# Mutating a minibinder against a Streptomyces sigma-70 region 4 protein

The target was an RNA polymerase sigma-70 region 4 domain-containing protein from Streptomyces.

Target sequence: MAEERDEARAEADRVLAAVRAALRGLEAIPDAVVRARAAGLVLREWAGEKTLPKEIRQQAVDTLHEGGMDFPEIGEAIGTDRSRAWRIWKGMS

Starting binder: QTAEDIKEKNARQYRQRVTQTYRESQRRGLSADETARKIVEALKEQVRIILPAFAELREQERRQREQQQQQ

Every structure and effect described here is a model's prediction, and none has been checked by experiment.

1. The first design put leucine in place of Tyr14, in the binder's first helix, and lysine in place of Ala36, in its second. The starting binder, which served as the working design, had no reliable placement on the target, so neither old residue had known contacts. The pair was computed to be unfavorable. The variant's placement was also uncertain, leaving no contacts to explain why.

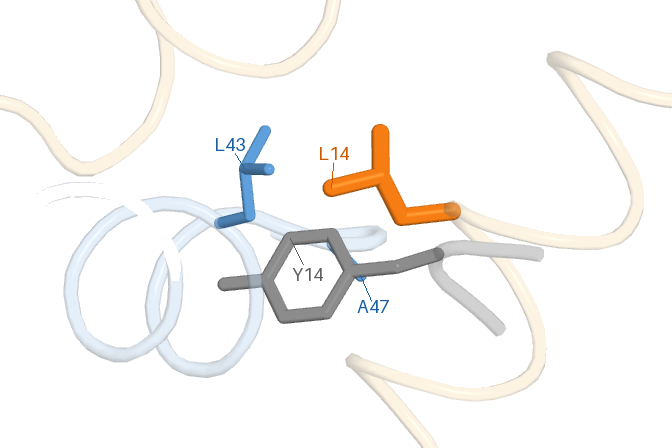
Leucine in place of binder Tyr14 near target Leu43 and Ala47, with the old binder overlaid on the new pose and, as in all close-ups, the old side chain gray, the new one orange and target residues blue. Dashes in these pictures mark polar contacts in a single prediction; some don't hold up in repeat predictions, and the text doesn't count them.

2. Next came glutamine in place of Arg37 and valine in place of Glu61, both in the binder's second helix and without known partners. Predicted stability stayed about the same. Removing these opposite charges left the binding mode unresolved, and the working design was kept.

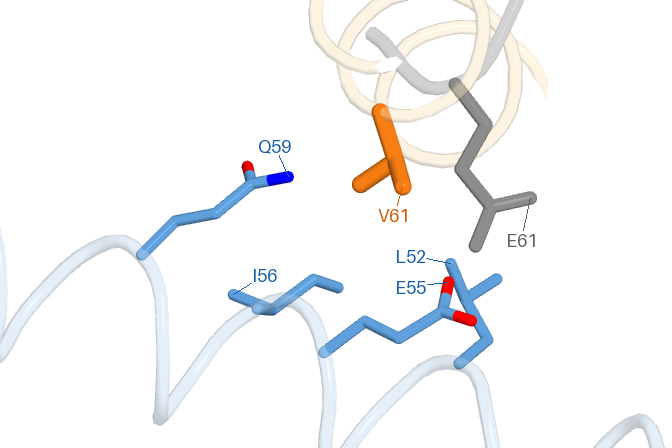
Valine in place of binder Glu61, with target Leu52, Glu55, Ile56 and Gln59.

3. Valine in place of Ala36 and leucine in place of Arg37 made two neighboring binder positions more hydrophobic. This was predicted to destabilize the complex. No dependable pose emerged, so the cause was unclear, although valine's branch near the backbone generally suits a helix less well than alanine does.

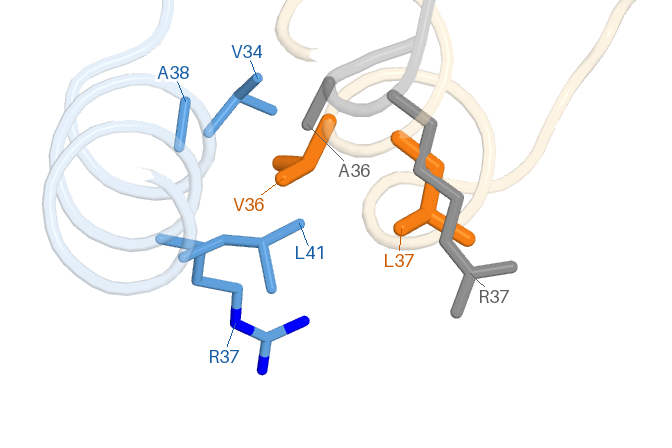
Valine and leucine in place of binder Ala36 and Arg37, with target Val34, Arg37, Ala38 and Leu41.

4. This design had alanine in place of Val18, in the binder's first helix, and histidine in place of Phe54, in its second. Together they were computed to be roughly neutral. Both mutations reduced hydrophobic surface, but without a settled interface the result said little about either position.

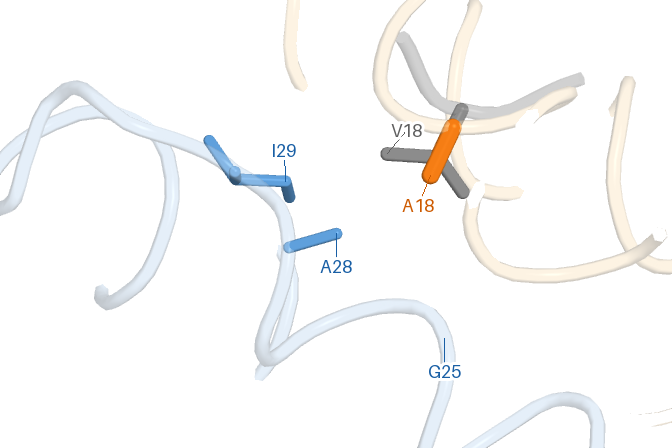
Alanine in place of binder Val18, with target Gly25, Ala28 and Ile29.

5. Phenylalanine in place of Tyr14 removed a hydroxyl from the binder's first helix, while tyrosine in place of Lys44 traded a charge for a ring in the second. The prediction hardly moved, and the binder still had no definite position on the target.

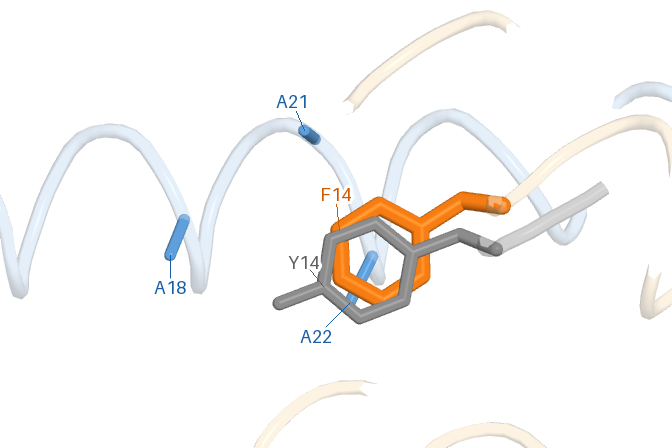
Phenylalanine in place of binder Tyr14, with target Ala18, Ala21 and Ala22.

6. Methionine in place of Val18 and glutamate in place of Ala36 lengthened a side chain on each binder helix. The combination was computed to be unfavorable. With the pose still in doubt, neither mutation could be tied to a particular clash.

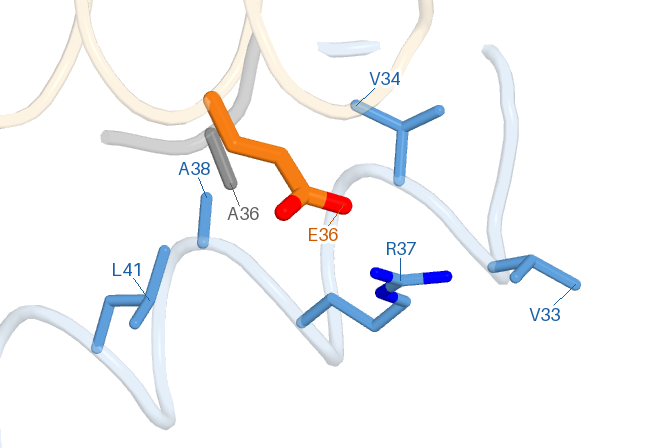
Glutamate in place of binder Ala36, with target Val33, Val34, Arg37, Ala38 and Leu41.

7. Glutamate in place of Ala36 appeared again, now with alanine in place of Arg15 in the binder's first helix. These mutations were predicted to destabilize the complex, again without a trustworthy pose. Every design that enlarged Ala36 had fared worse, hinting that the position had little room, though it was never mutated alone.

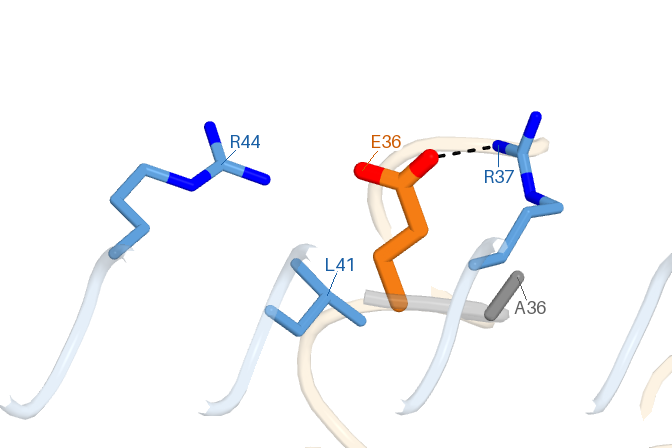
Glutamate in place of binder Ala36, with target Arg37, Leu41 and Arg44.

8. The binder received tryptophan in place of Tyr22, enlarging a ring on the first helix, and aspartate in place of Glu61, shortening an acid on the second. The computed effect was negligible. No firm contacts appeared, and the starting sequence remained the working design.

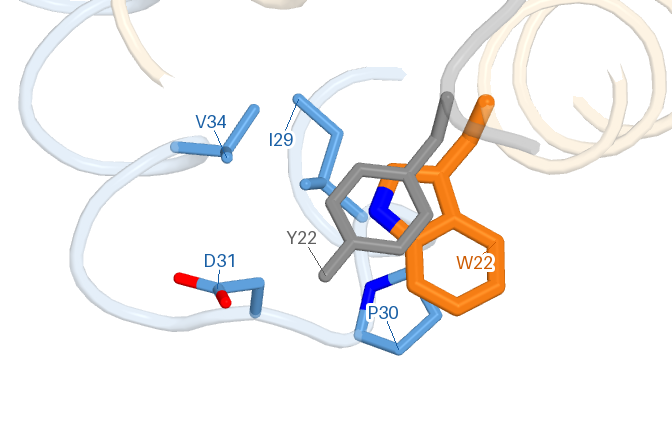
Tryptophan in place of binder Tyr22, with target Ile29, Pro30, Asp31 and Val34.

9. Arginine in place of Lys9 in the binder's first helix was paired with glutamate in place of Pro52 in its second. Neither old residue had known contacts. The pair was predicted to stabilize the complex, and this became the working design. The binder now had a credible pose, yet neither new residue consistently touched the target, so contacts did not explain the gain. Proline cannot donate a backbone hydrogen bond, and removing it may have steadied the helix, but Arg9 could also have contributed.

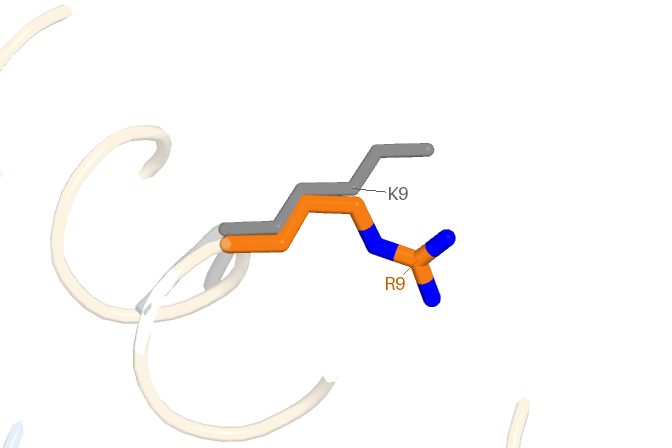
Arginine in place of binder Lys9, with no target residue close enough to be drawn.

10. Valine in place of Arg37 came with histidine in place of Arg58. In the working design, binder Arg37 rested against target Leu41, while binder Arg58 sat near the similarly charged target Arg14. The mutations were computed to be unfavorable, and the pose became uncertain. Any relief of repulsion was apparently outweighed, perhaps because valine could not reach across Leu41 as arginine's long chain had.

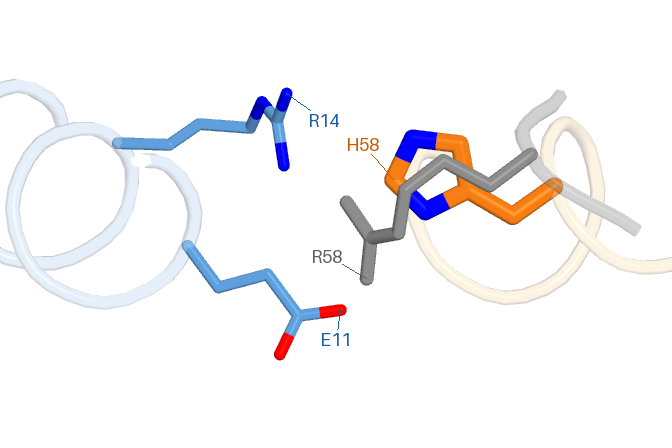
Histidine in place of binder Arg58, with target Glu11 and Arg14.

11. The next design carried glutamate in place of Ile39, which touched target Ile29, and leucine in place of Phe54, which lay against target Arg14. It was predicted to destabilize the complex severely, and no reliable pose survived. Putting a charge against a hydrophobic side chain was probably costly, and leucine lacked the flat face that a ring can offer arginine. The two effects could not be separated.

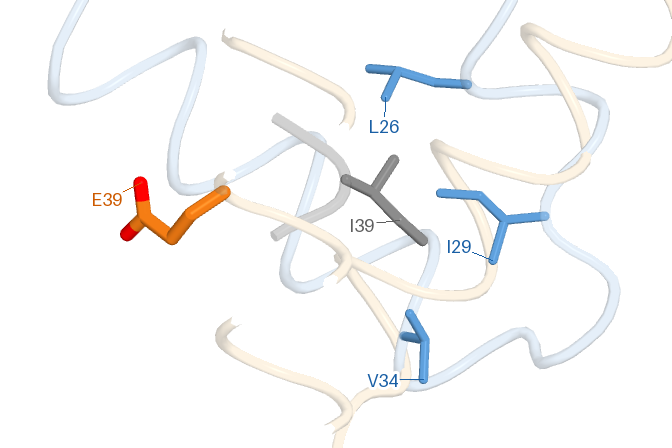
Glutamate in place of binder Ile39, overlaid on the earlier pose, with target Leu26, Ile29 and Val34.

12. Tyrosine in place of Val40 was combined with glutamine in place of Lys44. Binder Val40 had nestled against target Ala38, Leu41 and Val42, and binder Lys44 had formed a salt bridge with target Glu45. The computed result was unfavorable, with no clear placement for the variant. Possible reasons were the loss of that charge pair or the arrival of a hydroxyl at a hydrophobic patch.

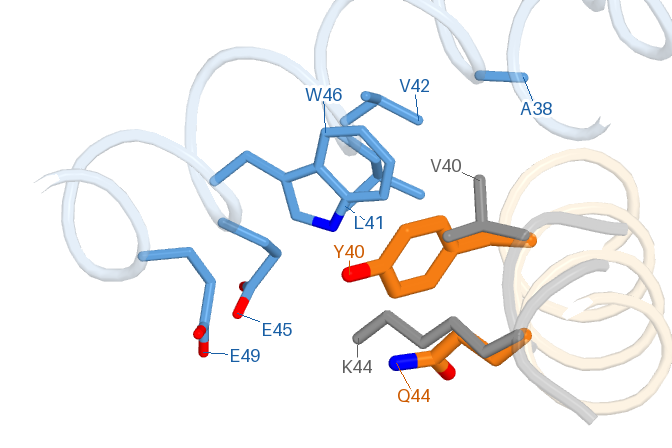
Tyrosine and glutamine in place of binder Val40 and Lys44, with target Ala38, Leu41, Val42, Glu45, Trp46 and Glu49.

13. Phenylalanine went in place of both Tyr14 and Leu51. Binder Tyr14 had hydrogen-bonded to the backbone of target Ala18 and touched Ala21 and Ala22, while binder Leu51 contacted target Val15. This design was predicted to stabilize the complex greatly and became the working design. The binder shifted, bringing Phe14 onto target Ala22, Gly25 and Leu26, while Phe51 kept target Val15 and added Glu55, Ile56 and Gln59. Binder Ala3 also gained target Arg14, and binder Lys7 gained target Ala17 and Ala18, though binder Arg15, Val18 and Leu43 each lost a partner. The rings may have seated the helices better, but neither could be credited alone.

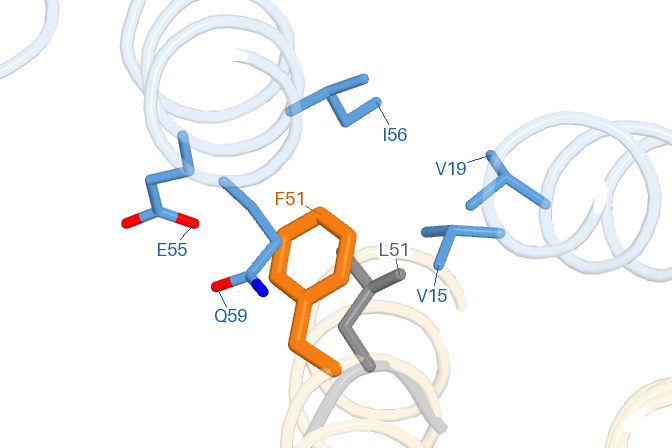
Phenylalanine in place of binder Leu51, with target Val15, Val19, Glu55, Ile56 and Gln59.

14. Leucine in place of Tyr22 accompanied arginine in place of Lys44. Binder Tyr22 had covered Pro30 and Asp31 in a target loop, and binder Lys44 had packed against and paired with target Glu45. The design was computed to be strongly unfavorable. Binder Arg44 made salt bridges to target Glu45 and Glu55, but Leu22 only grazed target Ile29, Pro30 and Val34. Binder Val18 also lost target Ala28 and Ile29, and Phe51 lost target Glu55. Looser packing on the loop seemingly cost more than the added charge pair returned.

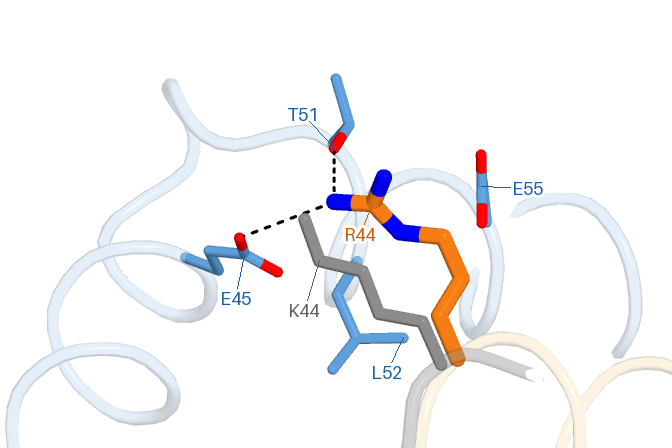
Arginine in place of binder Lys44, with target Glu45, Thr51, Leu52 and Glu55.

15. This design used leucine in place of Phe14 and isoleucine in place of Phe54. The first ring lay on target Ala22, Gly25 and Leu26, and the second on target Arg14, Val15 and Ala18. A large destabilization was predicted, and the pose was no longer dependable. Hydrophobicity alone appeared insufficient: small alanines and glycine leave shallow surfaces that a broad ring probably covers better than a branched chain.

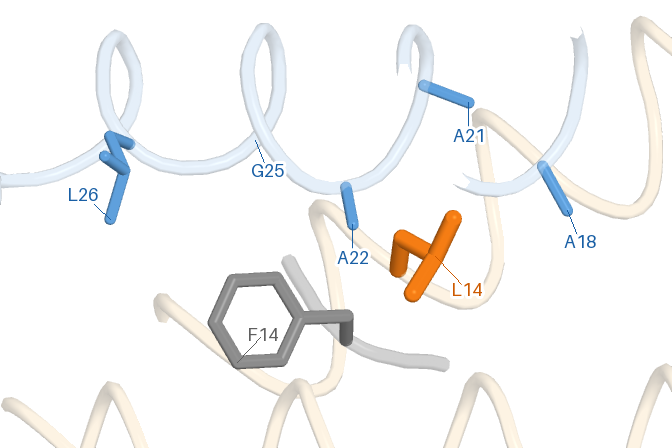
Leucine in place of binder Phe14, with target Ala18, Ala21, Ala22, Gly25 and Leu26.

16. Lysine in place of Ala11 and isoleucine in place of Val18 added bulk to the binder's first helix, where Ala11 touched target Ala21 and Val18 touched target Ala28 and Ile29. The pair was computed to be unfavorable. Binder Lys11 still met target Ala21, while Ile18 kept target Ile29 and exchanged Ala28 for Gly25. These modest changes offered no clear explanation, though the helices may have been too close for larger side chains.

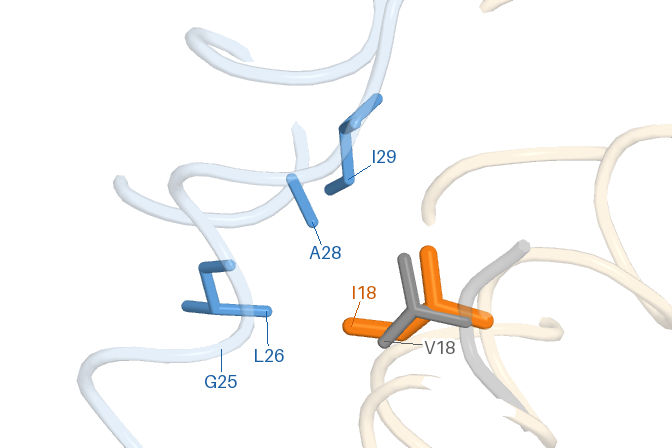
Isoleucine in place of binder Val18, with target Gly25, Leu26, Ala28 and Ile29.

17. Tyrosine in place of Phe14 restored the original residue, alongside phenylalanine in place of Val40. Binder Phe14 had rested on target Ala22, Gly25 and Leu26, and Val40 on target Ala38 and Leu41. The mutations were predicted to stabilize the complex and were kept. Tyr14 retained the same partners, while Phe40 spread over target Leu41, Val42, Glu45 and Trp46. Binder Arg37 took over the salt bridge to target Glu45 from Lys44. Binder Tyr22 gained target Ile29, and binder Val47 traded target Leu52 for Trp46. Phe40's wider reach was a plausible cause, though it was not isolated. The earlier tyrosine at this position had differed both in its hydroxyl and in its accompanying mutations.

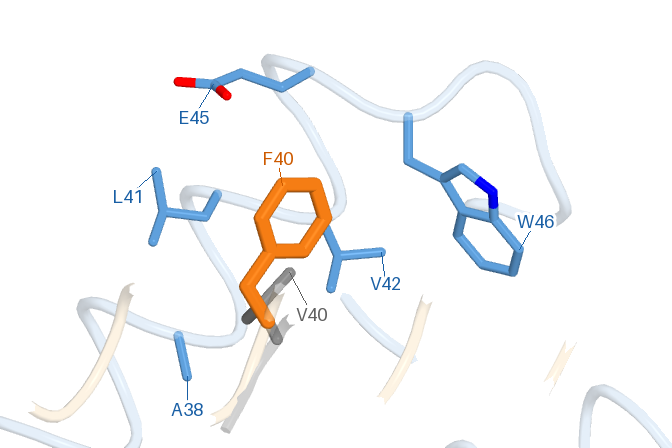
Phenylalanine in place of binder Val40, with target Ala38, Leu41, Val42, Glu45 and Trp46.

That design was the best overall, with a confidently modelled interface and far better predicted binding than the start. It carried arginine in place of Lys9, phenylalanine in place of Val40 and Leu51, and glutamate in place of Pro52.

Final binder: QTAEDIKERNARQYRQRVTQTYRESQRRGLSADETARKIFEALKEQVRIIFEAFAELREQERRQREQQQQQ

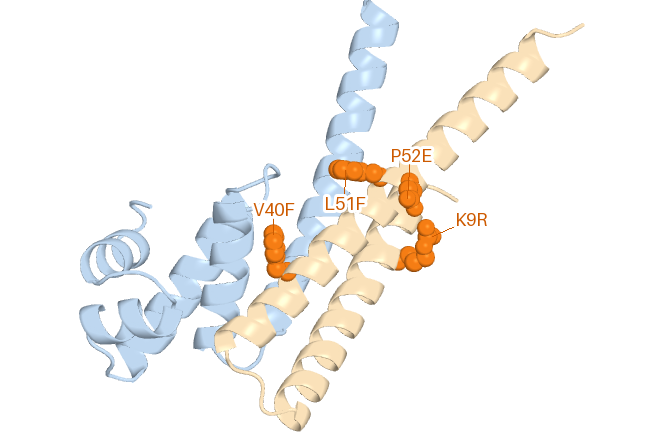
The final complex, with the target pale blue, the binder pale orange and side chains that differ from the start as orange spheres.

For this target, the predictions favor aromatic rings spread along a largely hydrophobic surface. On the binder's first helix, that means tyrosine or phenylalanine at 14 over target Ala22, Gly25 and Leu26, and Tyr22 against the target loop from Ile29 to Asp31. On the second, it means phenylalanine at 40 by target Leu41, Val42 and Trp46, at 51 on target Val15, and at 54 across target Arg14, Val15 and Ala18.

Between the rings, the models favor compact binder residues: Ala11 on target Ala21, Val18 on target Ala28, and Ala36 against target Arg37 and Ala38. Binder Ile39, Leu43, Val47 and Ile50 supply hydrophobic packing on target Ile29, Leu23, Trp46 and Val19. Complementary charges complete the modelled interface, with binder Asp33, Arg37 and Arg58 pairing with target Arg37, Glu45 and Glu11, respectively.

The predictions argue against branched aliphatic side chains at binder positions 14, 22 and 54, extra bulk at 11, 18 or 36, a hydrophobic replacement for Arg37, a charge at 39, and proline at 52. Because every design changed two residues at once, each preference for a single position remains an inference.